# Reading a minibinder interface on a HicB-like antitoxin

The surface our binder covers is a strand and a neighbouring helical face of the target, a HicB-like antitoxin domain-containing protein from the Microgenomates group. The minibinder, 81 residues long, meets this surface with its own strands.

Target sequence: MSKTPPRLTDKFQIQKKRVILDTMKTNILKYNVIIKKEDKYFVAYVPTLGISDFGKSLEEAKKNVKAAITVHVEGLIKTKSEVPPPDNEDFYISQAEITINKNPKFAY

Starting binder: MKYIEVGGVKIDISALRPLAENEYGIQVRSDGRVFNLWENGILVIADEDGDIYDIEVSPEEAKKAIKALRKALKELEEAEQ

This is the structural model for those sequences.
Amino acid sequence: MSKTPPRLTDKFQIQKKRVILDTMKTNILKYNVIIKKEDKYFVAYVPTLGISDFGKSLEEAKKNVKAAITVHVEGLIKTKSEVPPPDNEDFYISQAEITINKNPKFAY
Amino acid sequence: MKYIEVGGVKIDISALRPLAENEYGIQVRSDGRVFNLWENGILVIADEDGDIYDIEVSPEEAKKAIKALRKALKELEEAEQ
């Protein structure tokens, strides 16, 4: 349950009573998160929203980015901005290992 | 000390981290809290306990705070170089 007090103008409060009840319904939105350990930190990136967060452990980064996603989406909703659609499809990441006989020049 | 105040809320800028930015707003982490601040005066906050709430401030105060947050992030980035 949100701690946020109702954000009603003086002239809206009574008119929006029934709508407020409907908007309190829970919506579940899923956004893909990619987490990479960088030095001492885990950095969590949310490609669809273009946001990131971090933590000193994998669990902290997960917790923090969930809060960051929630705040971001709430901000978009409250500003009447379009919200990027949630990531509904399964997402898979893997590594492919190759062997080459030459010394490549890496772009740093 | 090193704080920006907006809507009666103090944001510690000594270890500020950018989470998102566009031309109308900014989202930052300050320790255990997240701040999503828009030029129209909407400020959404996640506190240390994970509770989410919002505050409305004047667009003038919001724009000033966004500018101050961007400046603080730039100074922190430069100090790391």

The target's strand runs from Gly50 to Phe54, and its helical face from Asn64 to Thr79. Every structure and every effect on binding here is a computer prediction, not a measurement. Each mutant is made from, and compared with, the current lead, which at first is the starting binder. Substitutions are always in the binder.

## 1. Positions 20, 29, 51 and 52

Can you estimate whether glycine in place of both Ala20 and Arg29, tyrosine in place of Asp51 and threonine in place of Ile52 improve, impair or maintain binding?

Result: They likely impair it severely, and the lead stays.

The mutant has no reliable modelled pose. In the lead, Arg29 forms a salt bridge with target Asp53, Ala20 rests on target Ile51, and Ile52 on target Thr70; Asp51 has no lasting contact. Glycines remove side chains and tend to destabilize strands, but we cannot single out one substitution.

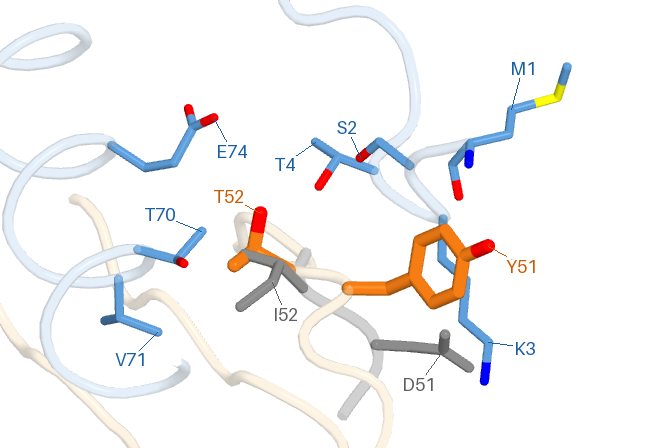
Threonine in place of Ile52 and tyrosine in place of Asp51, overlaid on the earlier pose with target Thr70, Val71 and Glu74; old side chains are gray, new ones orange and target residues blue. These views use one predicted model apiece and draw its polar contacts as dashes; only those that persist from model to model count as bonds in the text.

## 2. Position 27

Suppose we had leucine in place of Gln27. Would this be a poorer binder?

Result: No, it is predicted to be a better one, and it becomes the current lead.

Gln27 hydrogen-bonds to target His72 and the backbone of target Ala68. Leucine gives up those bonds, stays against His72 and reaches target Ile51. Burying a nonpolar side chain here is apparently worth more than the polar bonds.

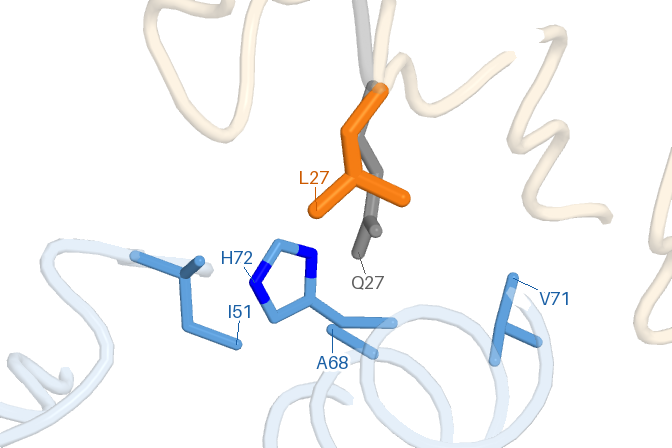
Leucine in place of Gln27, with target Ile51, Ala68, Val71 and His72.

## 3. Positions 20 and 52

Would you expect asparagine in place of Ala20 and leucine in place of Ile52 to help the binder engage the target?

Result: No, they should hinder engagement, so neither is kept.

Asn20 still lies on target Ile51, while Leu52 keeps target Thr70 and adds Val71. An amide beside a hydrophobic residue may be costly, but the contacts alone do not explain the decline.

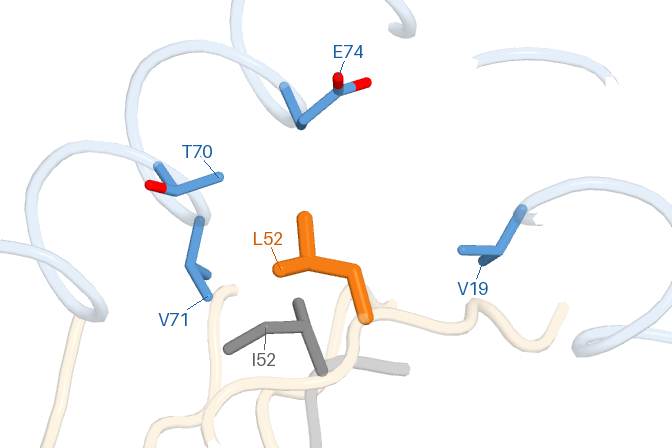
Leucine in place of Ile52, with target Val19, Thr70, Val71 and Glu74.

## 4. Positions 29, 44, 46 and 52

Do tyrosine in place of Arg29, methionine in place of Val44, valine in place of Ala46 and phenylalanine in place of Ile52 improve binding?

Result: No, predicted binding is far worse, and the lead is unchanged.

No dependable pose emerges. Tyrosine cannot form the salt bridge to target Asp53, and the other substitutions add bulk facing the target's helix around Thr70, Val71 and Glu74. Lost charge, crowding or both could be responsible.

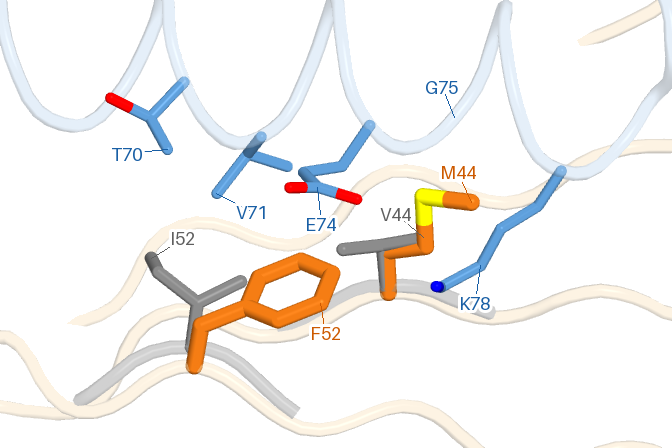
Phenylalanine in place of Ile52 and methionine in place of Val44, overlaid on the earlier pose with target Thr70, Val71 and Glu74.

## 5. Position 20

Can you tell me whether tyrosine in place of Ala20 damages the interface?

Result: No, binding likely holds at about the same level. We keep the lead.

Alanine touches only target Ile51; the ring also reaches target Gly50 and His72, and binder Leu27 picks up target Val71. There seems to be room for a large side chain, though the extra contact brings no clear gain.

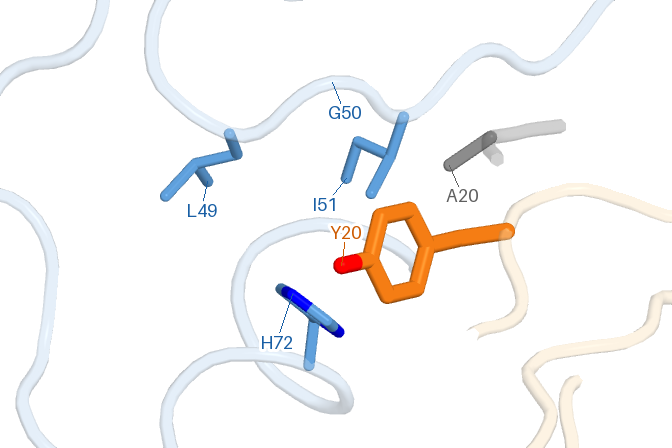
Tyrosine in place of Ala20, with target Gly50, Ile51 and His72.

## 6. Position 22

Would you estimate that arginine in place of Asn22 improves, impairs or maintains binding?

Result: It likely maintains binding, and is not carried forward.

Asn22 only grazes target His72, whereas arginine hydrogen-bonds to it. Binder Ile52 gains target Val19, but binder Leu27 loses His72, so the changes may cancel.

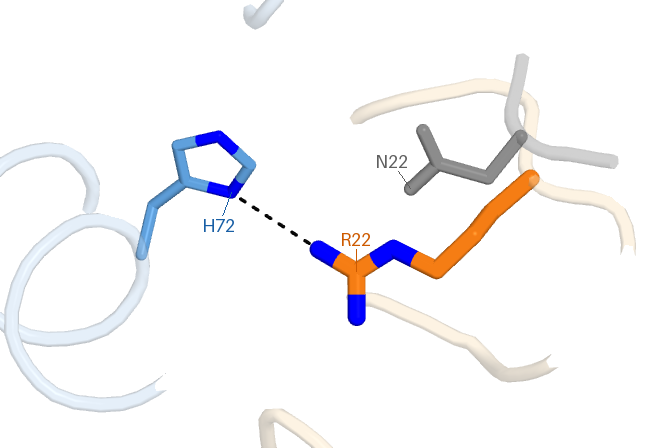
Arginine in place of Asn22, with target His72.

## 7. Positions 18 and 20

Suppose valine in place of Pro18 and tyrosine in place of Ala20 were both present. Would the binder become poorer?

Result: No, it is predicted to be better. Both substitutions enter the current lead.

Tyr20 lies against target Ile51 and His72, and binder Leu27 again gains target Val71. Since tyrosine alone was neutral, Val18 makes the difference, by itself or together with the ring. Neither proline nor valine holds a contact with the target here. Valine suits strands better, so it may steady the one carrying binder Leu19, whose backbone pairs with that of target Ser52.

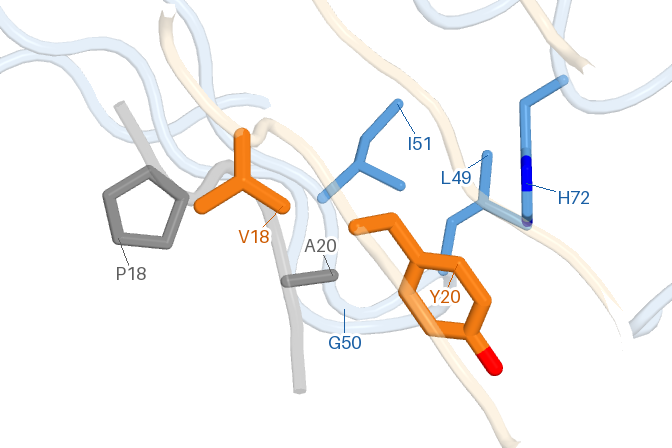
Tyrosine in place of Ala20 and valine in place of Pro18, with target Gly50, Ile51 and His72.

## 8. Positions 19, 27, 29 and 56

Would you expect valine in place of Leu19, alanine in place of Leu27, leucine in place of Arg29 and aspartate in place of Glu56 to help engagement?

Result: No, they should hinder it greatly, and all are dropped.

The mutant finds no convincing pose. It shortens Leu19, which lies along target Ser52 and Asp53, cuts back Leu27, which covers target Ile51, Val71 and His72, and removes the charge facing Asp53. Any of these could contribute; Glu56 has no regular target partner.

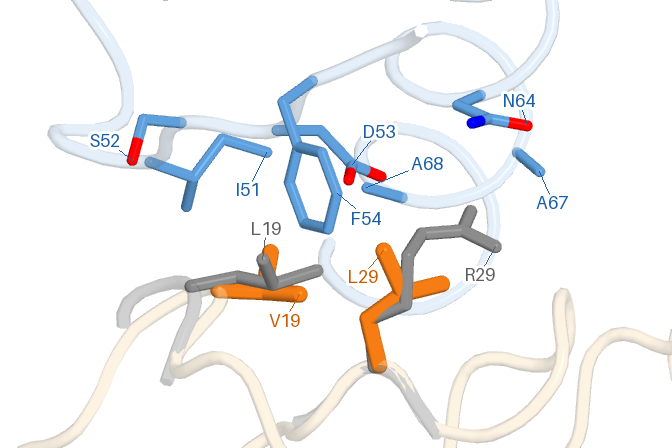
Valine in place of Leu19 and leucine in place of Arg29, overlaid on the earlier pose with target Ser52, Asp53, Phe54 and Asn64.

## 9. Position 54

Does threonine in place of Asp54 improve binding?

Result: No, it is roughly neutral in the prediction, so the lead stands.

The salt bridge to target Lys78 becomes a hydrogen bond, and binder Ile42 loses touch with that lysine. This charge pair looks dispensable, perhaps because water competes for it.

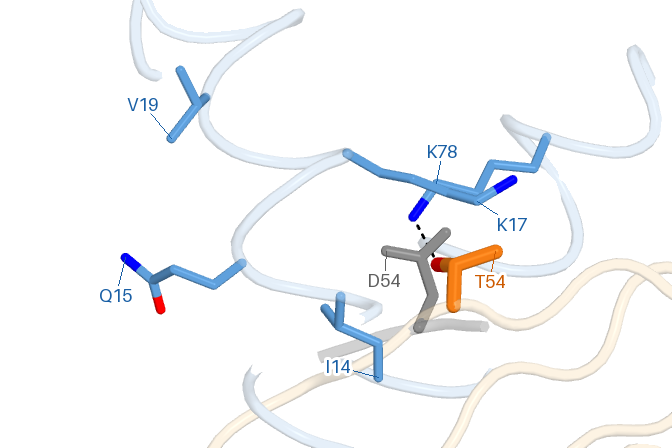
Threonine in place of Asp54, with target Lys17, Val19 and Lys78.

## 10. Positions 15 and 54

Could you tell me whether aspartate in place of Ala15, together with threonine in place of Asp54, damages the interface?

Result: No, binding likely holds, without a gain. Neither is adopted.

Thr54 again hydrogen-bonds to target Lys78. Position 15 sits in a binder loop with no persistent target contact before or after, which probably explains why the added charge matters little.

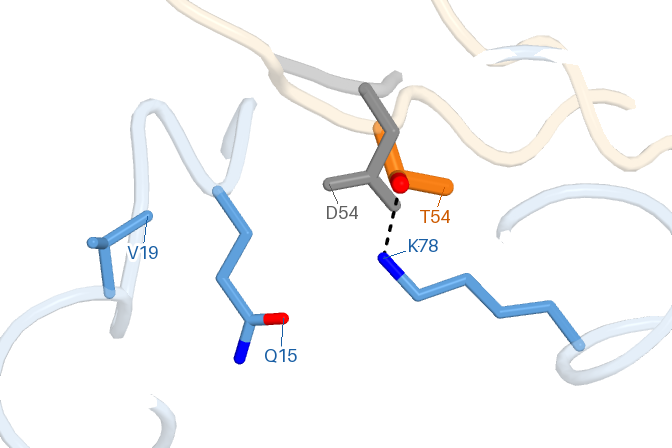
Threonine in place of Asp54, with target Gln15, Val19 and Lys78.

## 11. Position 29

What is your estimate: does serine in place of Arg29 improve, impair or maintain binding?

Result: It likely impairs binding drastically, and the lead keeps its arginine.

This substitution alone leaves no trustworthy pose. Arg29 pairs with target Asp53, lies against Phe54 and Asn64, and hydrogen-bonds to the Asn64 backbone, linking the target's strand and helix. Serine has neither the reach nor the charge. Losing this arginine could also account for the outcomes of mutants 1, 4 and 8.

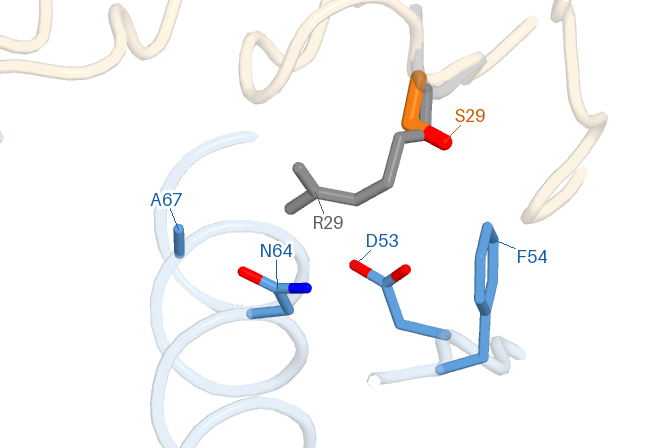
Serine in place of Arg29, overlaid on the earlier pose with target Asp53, Phe54 and Asn64.

## 12. Positions 36 and 46

Suppose we had glutamine in place of Asn36 and methionine in place of Ala46. Would binding be poorer?

Result: Yes, it is predicted to be poorer, and we stay with the lead.

Ala46 scarcely reaches the target's helix, while methionine lies across its Ala67, Thr70 and Val71. Gln36 trades a hydrogen bond to the target's Val71 backbone for one to His72. The binder shifts, parting its Arg29, Trp38 and Val44 from target Phe54, Gly75 and Glu74, respectively. That shift may be the cost, though either substitution could cause it.

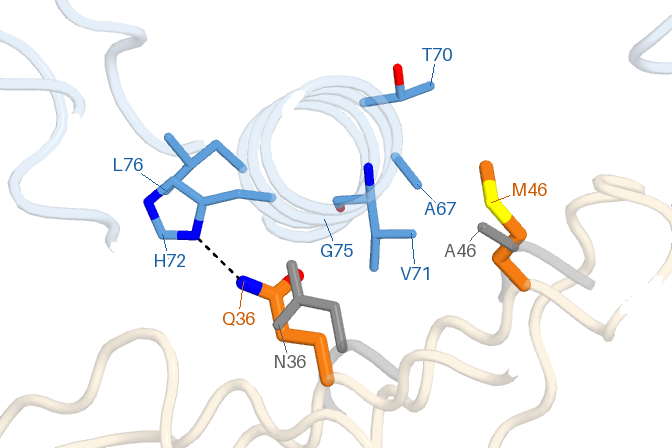
Glutamine in place of Asn36 and methionine in place of Ala46, with target Ala67, Thr70, Val71 and His72.

## 13. Positions 12, 42, 46 and 52

Would you expect lysine in place of Asp12, valine in place of Ile42, methionine in place of Ala46 and leucine in place of Ile52 to help engagement?

Result: Yes, they should help, and all four join the current lead.

Met46 again covers target Ala67, Thr70 and Val71, while binder Asn36 no longer rests on Val71. Leu52 leaves target Thr70 for Val19 and Glu74. Val42 keeps target Lys78 and Thr79, and position 12 still has no stable contact.

Met46 and Leu52 each appeared in a poorer mutant, so context seems to matter. They may fit together, with leucine yielding Thr70 to methionine, but no mutant isolates that pairing.

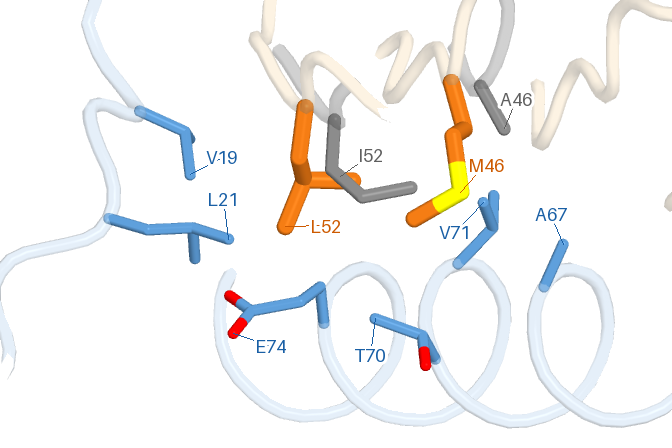
Leucine in place of Ile52 and methionine in place of Ala46, with target Val19, Ala67, Thr70, Val71 and Glu74.

## 14. Position 21

Does glutamine in place of Glu21 improve binding?

Result: No, the computed effect is about neutral, and the lead remains.

Neither side chain engages the target consistently, so the charge here probably matters little.

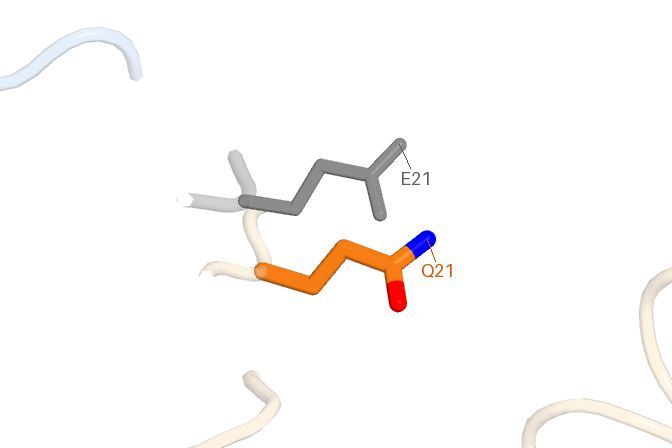
Glutamine in place of Glu21, with no target residue near enough to draw.

## 15. Position 54

Can you tell me whether threonine in place of Asp54 damages the interface of the current lead?

Result: No, binding likely stays about the same, and Asp54 is retained.

Asp54 now only brushes target Lys78 and the target's loop from Lys16 to Val19. Threonine hydrogen-bonds to Lys78, but binder Val42 loses that lysine and binder Leu52 loses target Val19. The trade appears even.

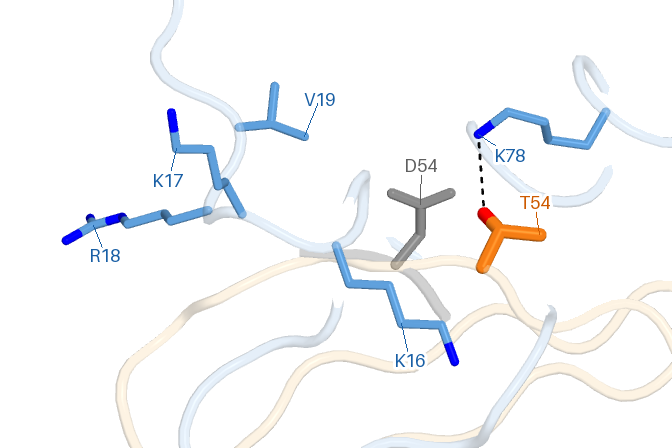
Threonine in place of Asp54, with target Lys16, Lys17, Arg18, Val19 and Lys78.

## 16. Positions 27, 29, 53 and 54

Would you estimate that glutamine in place of Leu27, glutamate in place of Arg29, isoleucine in place of Tyr53 and proline in place of Asp54 improve, impair or maintain binding?

Result: They likely impair it severely. None is kept.

No credible pose remains. Glu29 would put a negative charge opposite target Asp53, Gln27 undoes an earlier gain, and proline may disrupt its strand. Tyr53 has no lasting target contact. Losing the arginine could be enough, but the effects cannot be separated.

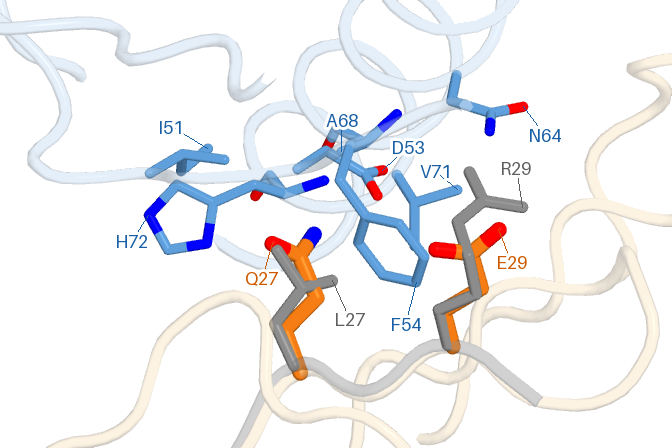
Glutamine in place of Leu27 and glutamate in place of Arg29, overlaid on the earlier pose with target Ile51, Asp53, Asn64 and His72.

## 17. Positions 20 and 53

Suppose leucine in place of Tyr20 and arginine in place of Tyr53 were present. Would the binder become poorer?

Result: No, it is predicted to be about as good as before, and the lead holds.

Leu20 keeps the ring's contacts with target Gly50 and His72 and adds Ile51, while position 53 still has no regular partner. Binder Asn36 gains a hydrogen bond to His72, and binder Leu52 loses target Val19. An aromatic ring seems unnecessary at position 20.

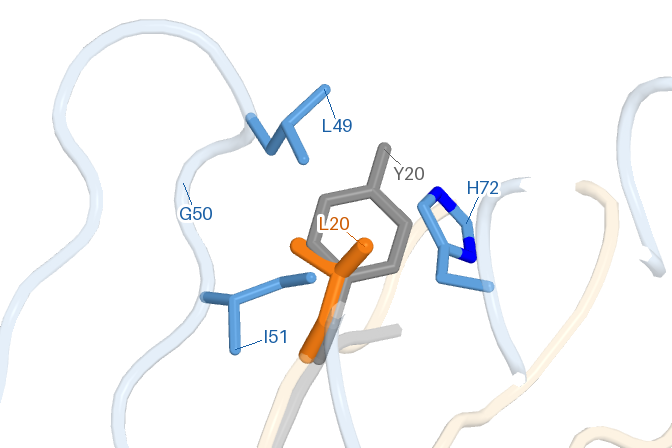
Leucine in place of Tyr20, with target Gly50, Ile51 and His72.

## 18. Positions 17, 27, 44 and 54

Would you expect glutamine in place of Arg17, isoleucine in place of Leu27, glycine in place of Val44 and asparagine in place of Asp54 to help engagement?

Result: No, they should hinder it greatly, so the lead is unchanged.

Even with Arg29 present, the pose cannot be assigned reliably. Glycine removes the side chain covering target Val71 and Glu74, and isoleucine may fit differently against target Ile51 and His72. The mutant also alters Arg17, which lies on target Phe54, and the marginal Asp54, so the cause stays open.

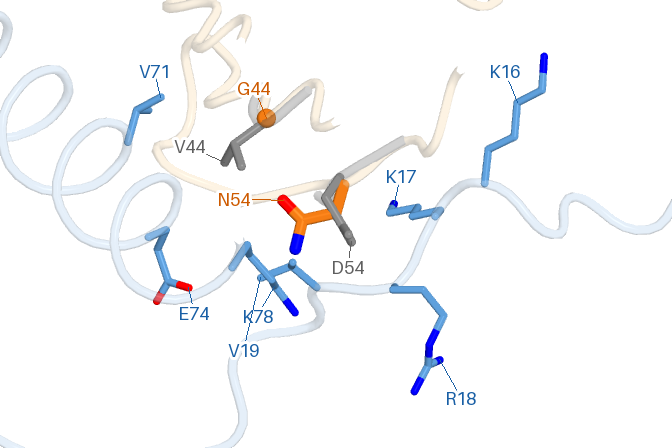
Asparagine in place of Asp54 and glycine in place of Val44, overlaid on the earlier pose with target Val19, Val71, Glu74 and Lys78.

## 19. Positions 17, 19, 35 and 44

Do glutamine in place of Arg17, alanine in place of Leu19, leucine in place of Phe35 and isoleucine in place of Val44 improve binding?

Result: No, predicted binding is far worse, and none is carried forward.

Gln17 still meets target Phe54. Ala19 keeps a hydrogen bond to target Ser52 but no longer nestles against it. Ile44 extends to target Gly75 and Lys78, and position 35 loses its faint touch on target Val71.

Binder Tyr20 gains target Ile51 and a hydrogen bond to His72. However, binder Leu27 slips from those residues to target Ala68, and binder Arg29 no longer lies against target Asp53. The added contacts apparently cannot make up for disturbing these central ones.

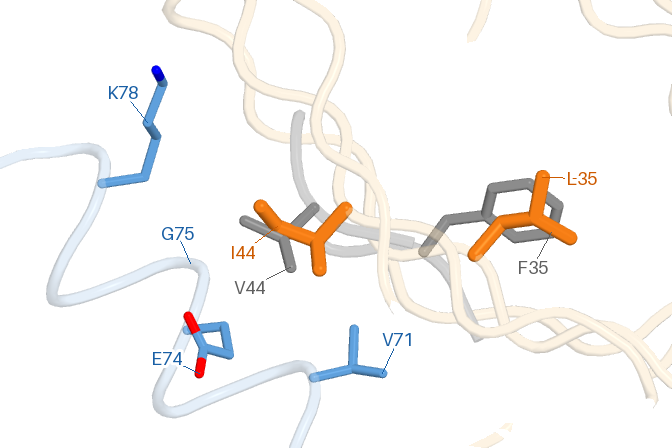
Isoleucine in place of Val44 and leucine in place of Phe35, with target Val71, Glu74, Gly75 and Lys78.

## What this target wants from a binder

The best design overall is mutant 13, predicted to bind far better than the start, with a confidently modelled interface. It carries Lys12, Val18, Tyr20, Leu27, Val42, Met46 and Leu52.

Final binder: MKYIEVGGVKIKISALRVLYENEYGILVRSDGRVFNLWENGVLVIMDEDGDLYDIEVSPEEAKKAIKALRKALKELEEAEQ

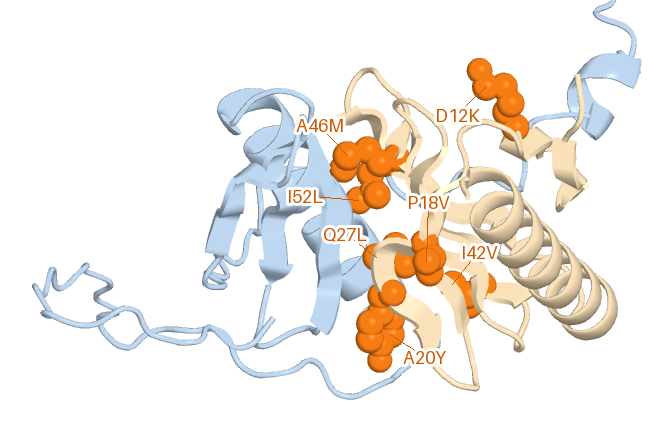
The whole final complex, with the target pale blue, the binder pale orange and side chains that differ from the start as orange spheres.

The predictions favor arginine at binder position 29, reaching target Asp53 and Asn64, and leucine at 27, against target Ile51, Val71 and His72. Along the target's strand, they favor keeping binder Leu19 paired with Ser52 and binder Arg17 on Phe54, though neither is tested alone. Valine is preferred to proline at binder position 18, at least alongside Tyr20, and leucine appears able to stand in for that tyrosine.

Over the target's helix, the favored design lays a nonpolar surface of Val34, Trp38, Val42, Val44, Met46 and Leu52. Val34 and Trp38 are never varied, and Met46 and Leu52 are supported only as part of a combination. Binder positions 15, 21, 53 and 54 appear tolerant of the changes tried.

The predictions argue most clearly against replacing binder Arg29, and also against returning position 27 to glutamine. More tentatively, they disfavor glycines in the contacting strands, a smaller side chain at position 19, and added bulk that displaces the central contacts.